Sequence changes in a minibinder against a MobA-like NTP transferase domain-containing protein

The target is a MobA-like NTP transferase domain-containing protein from Actinomycetes.

Target sequence: MPLPPLDLGAIILAGGTAARMGGVDKASIELHGRTLLTHTLDAVIDAGEVVVLGDWVATDRPVTFTREDPHHGGPVAGLLTGLDAFARSPRLVVVLAVDMPNVSMASLARLRAAVAERDGAVLCDLSGRRQLAMVLRADRLRAVRPAYGEEHGMPLHRLLDGLDLVDVPALGAEARDIDSWADLRDLAGPD

Starting binder: MKELIEKLAKKYGLPKNFKRQLEHLAKQVETEEEFLAIFEVHAKIFIKQRGNHPELYDKYVKKFQ

Co-folded model of the target and the binder:
């Protein structure tokens, strides 16, 4: 029996290191006693399939772990590797890095609503800078896919230039990312 | 479909977030046959994911055999 189509998939880019935090694996950094990966997985609980580009860890839901080949290919290579790893082709794909733990299910719902008839929606900070928090039409993403092998080292904006995206301003601390111990301390706040 | 999800969660001891994911997946299907086909795909992913943790395999995934 053929599988029904997948409405929403999620790709989590979890392979980064925090050079300004001693080179630690960002996904394993804890905020409020939970890893950044765990915070990110909570934001996509309504995704039917989740693919994580990063090292395997135990989770309490089905998650596919994979890695771009060759390793360290950058966000475009990771994103496209994730797109290929779904068991069912999604209509919409959430793409998230792990370093913005305040991106929530509500944040992503606003992005999803903003897609409308366009190719996708991307979260922007107060300066208008696009963040690695977006919802994309999978068919449009496939249509702008670079030639085999060209995705490695490609800057993300080069891929996104081929898509008709709406910029969605962040609310509150949604776009606040963790790149230093000071960032982590600030986001942890008073207990 | 809610009752079927409760049965599967109880039968296999599915963790809360697996159950929550199944609730969202159920909205995308019309028949129990379609849902069970999707569940099998996700059960296989879950088993593979847990292969490096044998004690969790016994708790969560052995029942899928």

All structures and outcomes here are computed rather than measured, with each change judged by how the predicted interface scores.

1. The first variant changes binder Gln21 to Asn, in helix 2. The glutamine hydrogen-bonds to the backbone of target Gly48 and rests against Pro62. Predicted binding is stronger, making this the current lead. Asn21 bonds instead to the backbone of target Ile45 and Ala47, so the shorter amide probably fits this loop better.

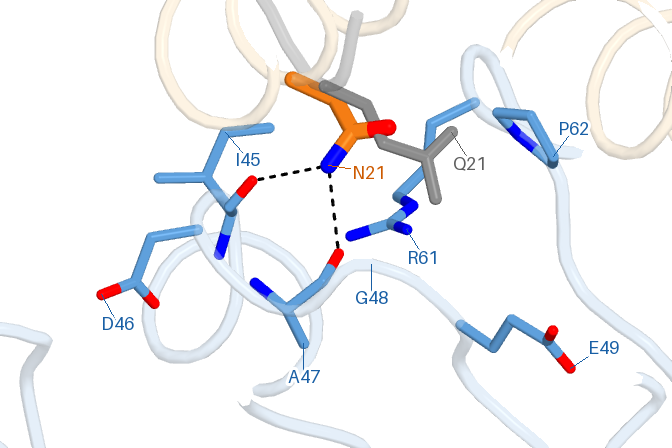
Gln21 to Asn near target Ile45, Ala47, Gly48 and Pro62, with the old side chain gray, the new one orange and target residues blue. Dashes in these pictures mark polar contacts in a single prediction; the text counts only contacts that most of the models share.

2. Next come Asn17 to Arg in helix 2, Phe46 to Leu in helix 3 and His53 to Phe in the following loop. Asn17 touches target Ile45 and hydrogen-bonds to Asp60, Phe46 covers target Asp60 through Pro62, and His53 meets target Trp56. The variant is expected to be a much weaker binder. Arg17 forms salt bridges with target Asp42 and Asp60, but Leu46 reaches only Pro62 and Phe53 has no lasting contact. Lost packing may outweigh the exposed charge pairs.

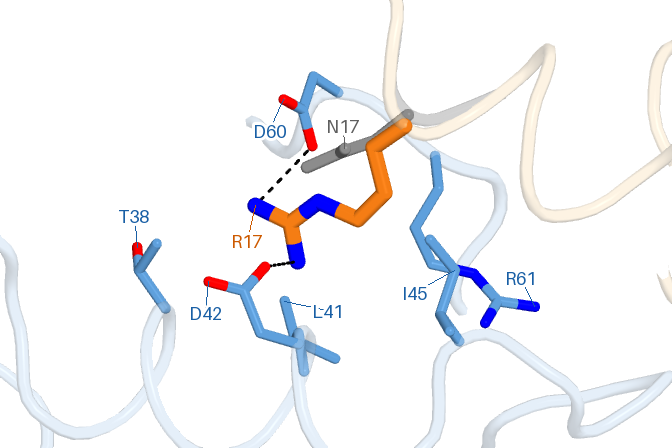
Asn17 to Arg, with target Asp42, Ile45, Asp60 and Arg61.

3. This variant changes Glu34 to Asp, Ala37 to Ser and Ile38 to Val, all in helix 3. Glu34 touches target Pro4, Ala37 grazes Leu3, and Ile38 contacts Pro4 and Arg88. Predicted binding is about the same, and the current lead stays. Asp34 and Ser37 behave like their predecessors, while Val38 merely brushes target Leu3. The fit against the target's N-terminal tail seems forgiving.

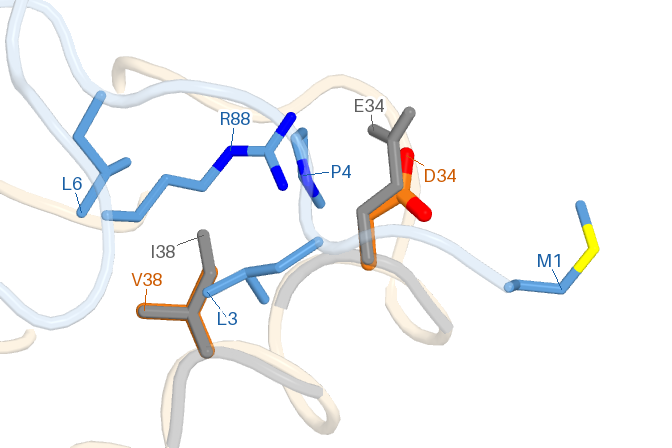
Ile38 to Val and Glu34 to Asp, with target Leu3, Pro4 and Arg88.

4. Arg20 to Gly removes a helix 2 side chain that lies against target Ile45. The calculation strongly disfavors it. Gly20 hardly reaches that isoleucine, and binder His42 stops packing against target Gly48. Arginine's long aliphatic stem probably shields the hydrophobic target residue, and glycine may also loosen the helix.

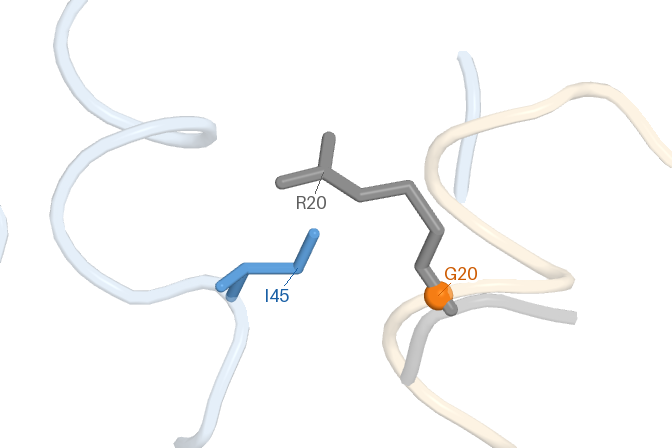
Arg20 to Gly, beside target Ile45.

5. Here the changes are Pro15 to Lys, in the loop before helix 2, and Glu33 to Trp and Gln49 to Asp, in helix 3. Pro15 touches target Asp60, Glu33 touches Met1, and Gln49 contacts Trp56 and hydrogen-bonds to Thr59. Together they are expected to hurt, so none is kept. Lys15 and Trp33 retain their partners, but Asp49 loses the Thr59 bond. Its shorter reach and lack of a donor group are plausible causes, though it is not tested alone.

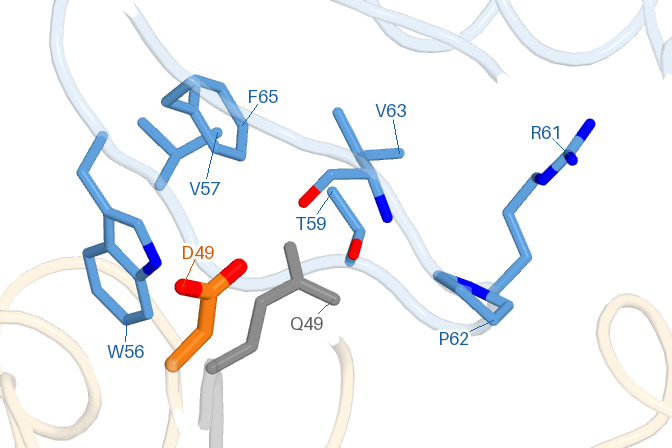
Gln49 to Asp, with target Trp56, Thr59 and Val63.

6. This variant combines Asn17 to Gly, His42 to Gln and Tyr57 to Met. Asn17 contacts target Ile45 and Asp60, and His42, in helix 3, bonds to the target's Gly48 backbone and touches Pro62. Tyr57, in helix 4, has no regular partner. The result is superior by the score and becomes the current lead. Gly17 bonds to target Asp60 through its backbone, Gln42 preserves the Gly48 bond, and Met57 stays clear of the target. Binder Gln49 also gains contact with target Phe65. Less bulk may let the helices settle closer, but no single change can be credited.

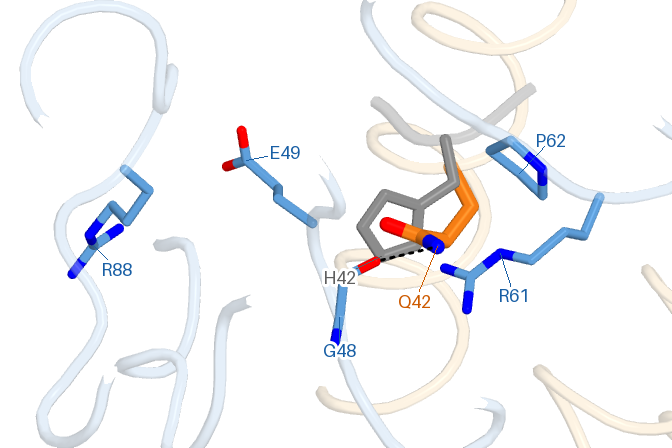
His42 to Gln, with target Gly48, Glu49 and Pro62.

7. Now Phe18 to Ile, in helix 2, joins Ala37 to Met and Leu56 to Phe. Phe18 rests on target Pro62 and shares a backbone hydrogen bond with Asp60, Ala37 skims the target's tail, and Leu56, in the loop before helix 4, touches target Trp56. Predicted binding is weaker, and the changes are dropped. Ile18 keeps its contacts and adds target Arg61, and Met37 packs against the tail. However, Phe56 leaves the tryptophan and binder Ile45 loses target Val63. The central helices may sit less well, although the contacts do not identify the cause.

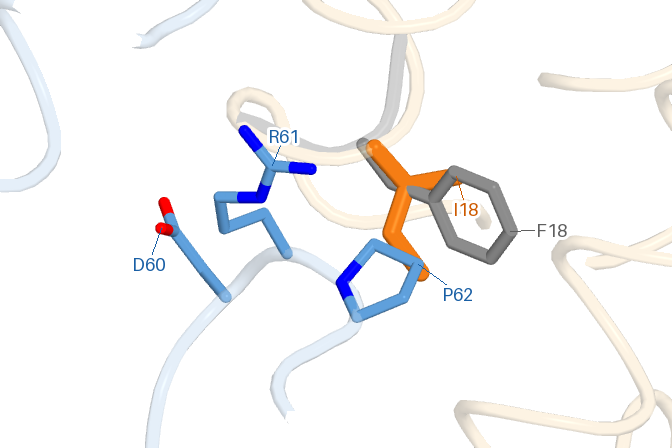
Phe18 to Ile, with target Asp60, Arg61 and Pro62.

8. Binder Ile45 to Pro alters a helix 3 residue nestled against target Glu49, Pro62 and Val63. This is expected to hurt badly. Pro45 holds none of those contacts, and binder Gln49 loses its backbone hydrogen bond to target Trp56. Proline probably both empties a hydrophobic contact site and distorts the helix.

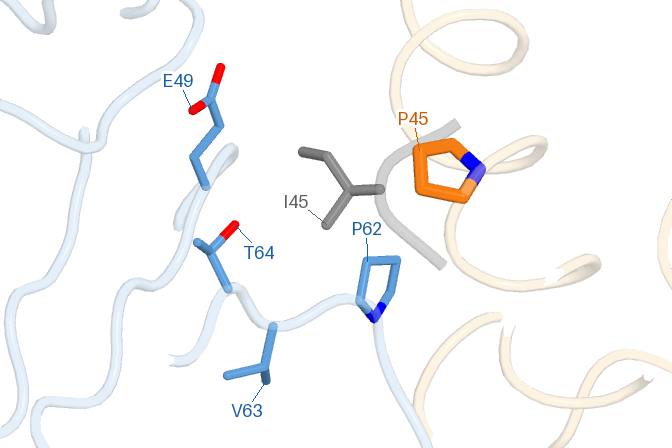
Binder Ile45 to Pro, with target Glu49, Pro62 and Val63.

9. The changes are Leu25 to Arg, in helix 2, Gln49 to Leu and Leu56 to Ile. Leu25 lies on target Gly48, and Leu56 on target Trp56. Gln49 hydrogen-bonds to target Trp56, Val57 and Thr59 and packs against Trp56 and Phe65. The variant is far inferior by the score. Arg25 still meets Gly48, but Ile56 loses its contact and Leu49 keeps only the aromatic packing. Binder Arg50 also releases target Thr59. The missing hydrogen bonds are a likely cost, since leucine has no polar tip.

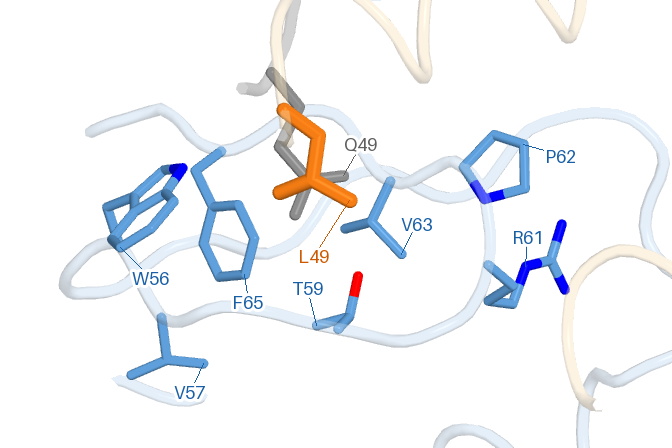
Gln49 to Leu, with target Trp56, Val57, Thr59 and Phe65.

10. Helix 3 receives Glu40 to Arg, Gln42 to Arg and Arg50 to Gln. Glu40 has no stable target contact, Gln42 bonds to the backbone of target Gly48, and Arg50 to that of Thr59. The calculation disfavors the set, which is discarded. Arg40 remains unengaged, and Arg42 keeps its bond and adds target Glu49, but Gln50 comes away from the target. Binder Ile45 loses target Val63, and binder Gln49 loses packing on Trp56, suggesting a looser fit along this helix.

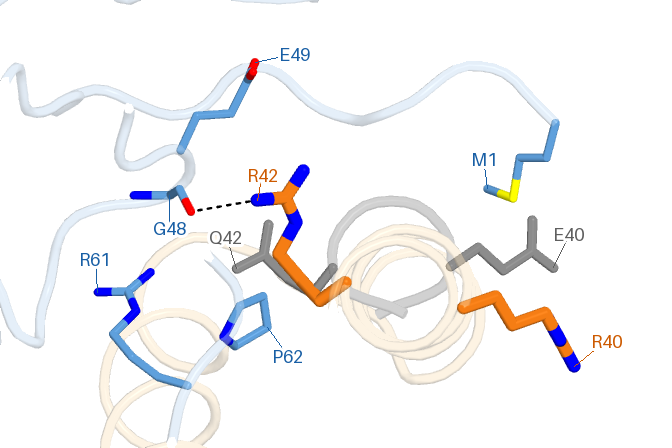
Gln42 to Arg and Glu40 to Arg, with target Gly48, Glu49 and Pro62.

11. Binder Ile45 to Gln puts a polar side chain where isoleucine meets target Glu49, Pro62 and Val63. This variant is expected to be a weaker binder. Gln45 hydrogen-bonds to target Thr64 but gives up the original packing. Glutamine suits a helix, so the loss suggests that the nonpolar contact itself matters here.

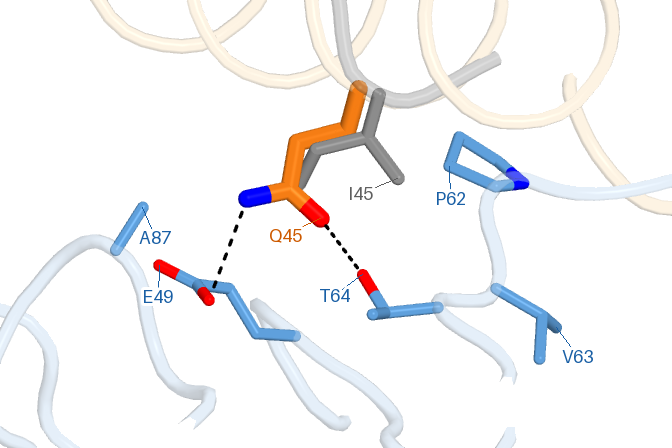
Binder Ile45 to Gln, with target Pro62, Val63 and Thr64.

12. Next are Ala37 to Val, Phe46 to Met and Leu56 to Met. Ala37 lightly touches the target's tail, Phe46 covers target Asp60 through Pro62, and Leu56 contacts target Trp56. The score is essentially unchanged, so the current lead stands. Val37 packs against the tail, though binder Val41 loses target Leu3. Met46 covers the same stretch as phenylalanine, suggesting that reach matters more than aromaticity. Met56 leaves the tryptophan, a contact that appears dispensable.

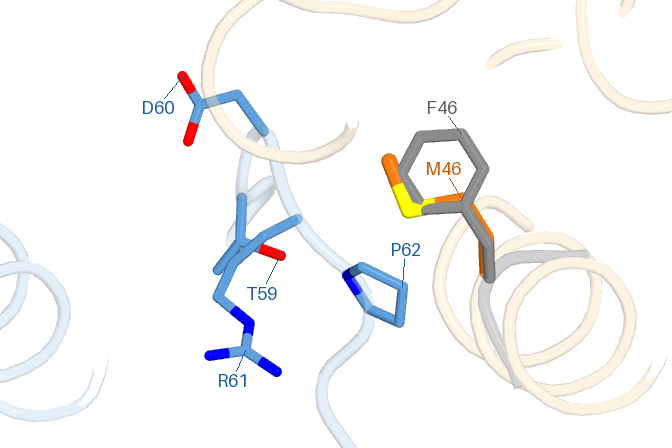
Phe46 to Met, with target Asp60, Arg61 and Pro62.

13. Ile47 to Asp changes a helix 3 residue with no consistent target contact. Predicted binding barely moves, and the change is not kept. Asp47 also stays off the interface, which probably explains the tolerance. Binder Met57 and Tyr60 pick up target Trp56 and Ala58 respectively, while Arg50 loses its Thr59 bond.

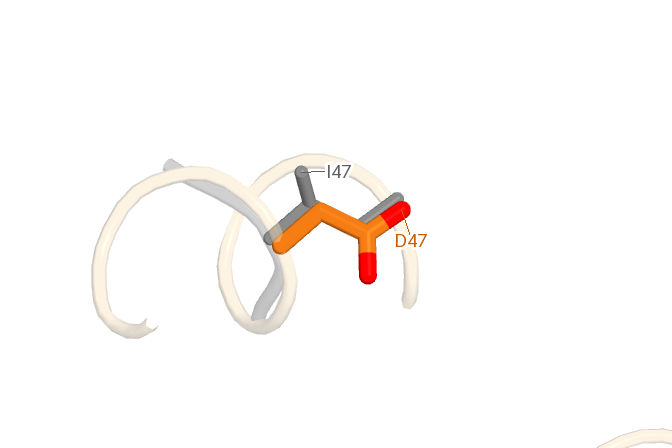
Ile47 to Asp, with no target residue close enough to draw.

14. This variant makes Arg20 to Leu, Glu34 to Leu and Ile45 to Ala. Arg20 lies against target Ile45, Glu34 against Pro4, and the binder's own Ile45 against Glu49, Pro62 and Val63. Predicted binding is much weaker. The binder shifts position, Leu20 and Ala45 lose their partners, Leu34 only grazes target Pro4, and binder Leu25 leaves Gly48. Shorter side chains at 20 and 45 probably remove two supports, consistent with the single changes at each.

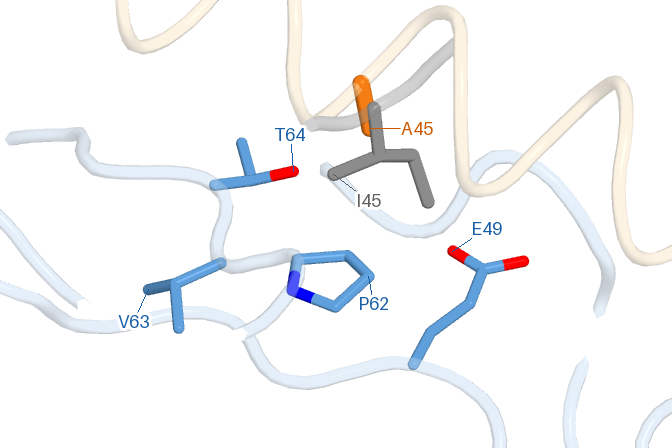
Binder Ile45 to Ala, with target Glu49, Pro62 and Val63.

15. Arg50 to Tyr changes a residue near the end of helix 3 that hydrogen-bonds to the backbone of target Thr59. The calculation favors it, giving a new current lead. Tyr50 keeps that bond and adds packing against target Trp56 and Ala58. Binder Gln49 trades packing on Trp56 for Val63, and Gln42 leaves Pro62. Tyrosine likely suits this spot because it offers both a hydrogen-bonding group and a ring for the nonpolar surface.

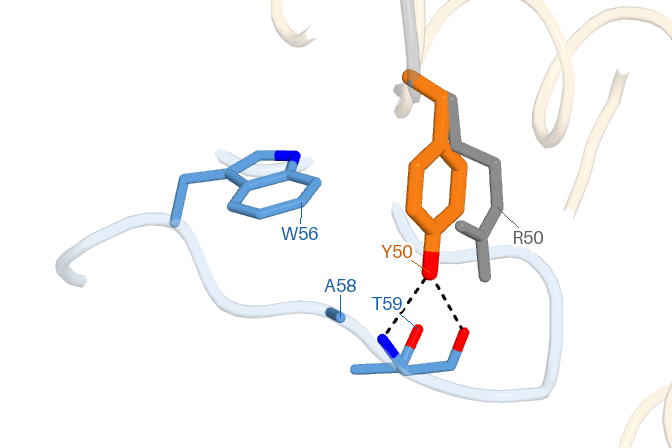
Arg50 to Tyr, with target Trp56, Ala58 and Thr59.

16. Phe35 to Leu, Ile38 to Val and Phe46 to Trp all fall in helix 3. Phe35 has no persistent target contact, Ile38 touches target Pro4, and Phe46 touches Arg61 and Pro62. The combination is expected to help and becomes the current lead. Leu35 stays off the target and Val38 keeps Pro4, while Trp46 extends to Asp60. Broader coverage of that loop is a plausible reason, although the tryptophan is not tested alone.

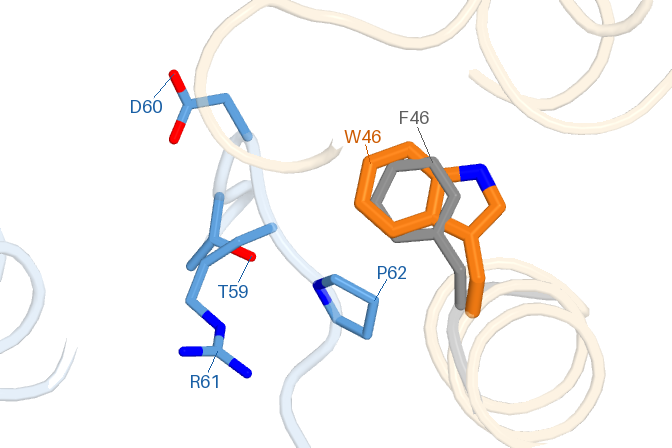
Phe46 to Trp, with target Asp60, Arg61 and Pro62.

17. The changes here are Phe18 to Met, Ile45 to Val and Gln49 to Arg. Phe18 meets target Asp60 and Pro62, and binder Ile45 meets Glu49, Pro62 and Val63. Gln49 hydrogen-bonds to target Trp56, Thr59 and Val63 and touches Phe65. The variant is expected to be a far weaker binder. It has no reliable predicted placement, so its new contacts cannot be read. Disturbing several central residues together may simply be too much.

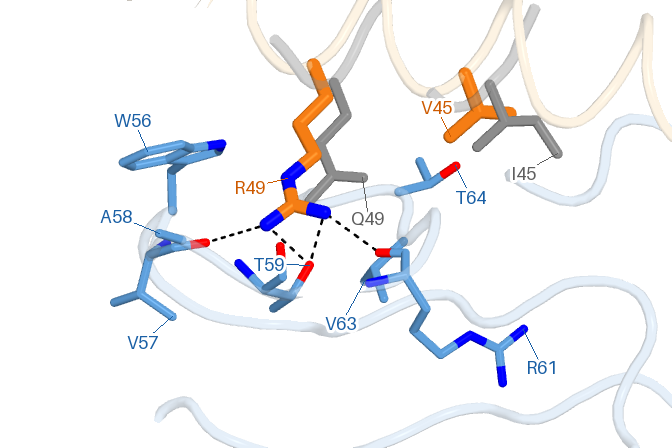
Gln49 to Arg and binder Ile45 to Val, with target Trp56, Thr59, Val63 and Thr64.

The best design is variant 16, which carries Asn17 to Gly, Gln21 to Asn, Phe35 to Leu, Ile38 to Val, His42 to Gln, Phe46 to Trp, Arg50 to Tyr and Tyr57 to Met. Its interface is confidently modelled, and its predicted binding is far stronger than that of the starting design.

Final binder: MKELIEKLAKKYGLPKGFKRNLEHLAKQVETEEELLAVFEVQAKIWIKQYGNHPELMDKYVKKFQ

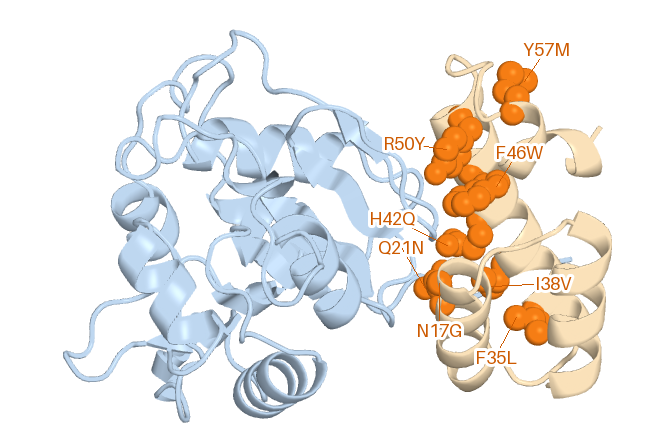
The final complex, with the target pale blue, the binder pale orange and side chains that differ from the start as orange spheres.

The predictions favor a binder that combines nonpolar packing with hydrogen bonds to the target's exposed backbone, mainly along target Ile45 to Gly48 and Trp56 to Val63. Single changes give the clearest evidence. They support keeping Arg20 against target Ile45, a short amide at 21 for the adjacent backbone, isoleucine at 45 against target Pro62 and Val63, and tyrosine at 50 beside target Trp56, Ala58 and Thr59.

Combined changes suggest, less firmly, a large nonpolar side chain at 46 and glutamine at 49, with Phe18 retained and Gly17 and Gln42 well accommodated. Binder positions 34, 37 and 38, facing the target's tail, are more permissive, as is position 47. The calculations argue against glycine at 20, against proline or glutamine at 45, and against giving up central packing for a new salt bridge or hydrogen bond.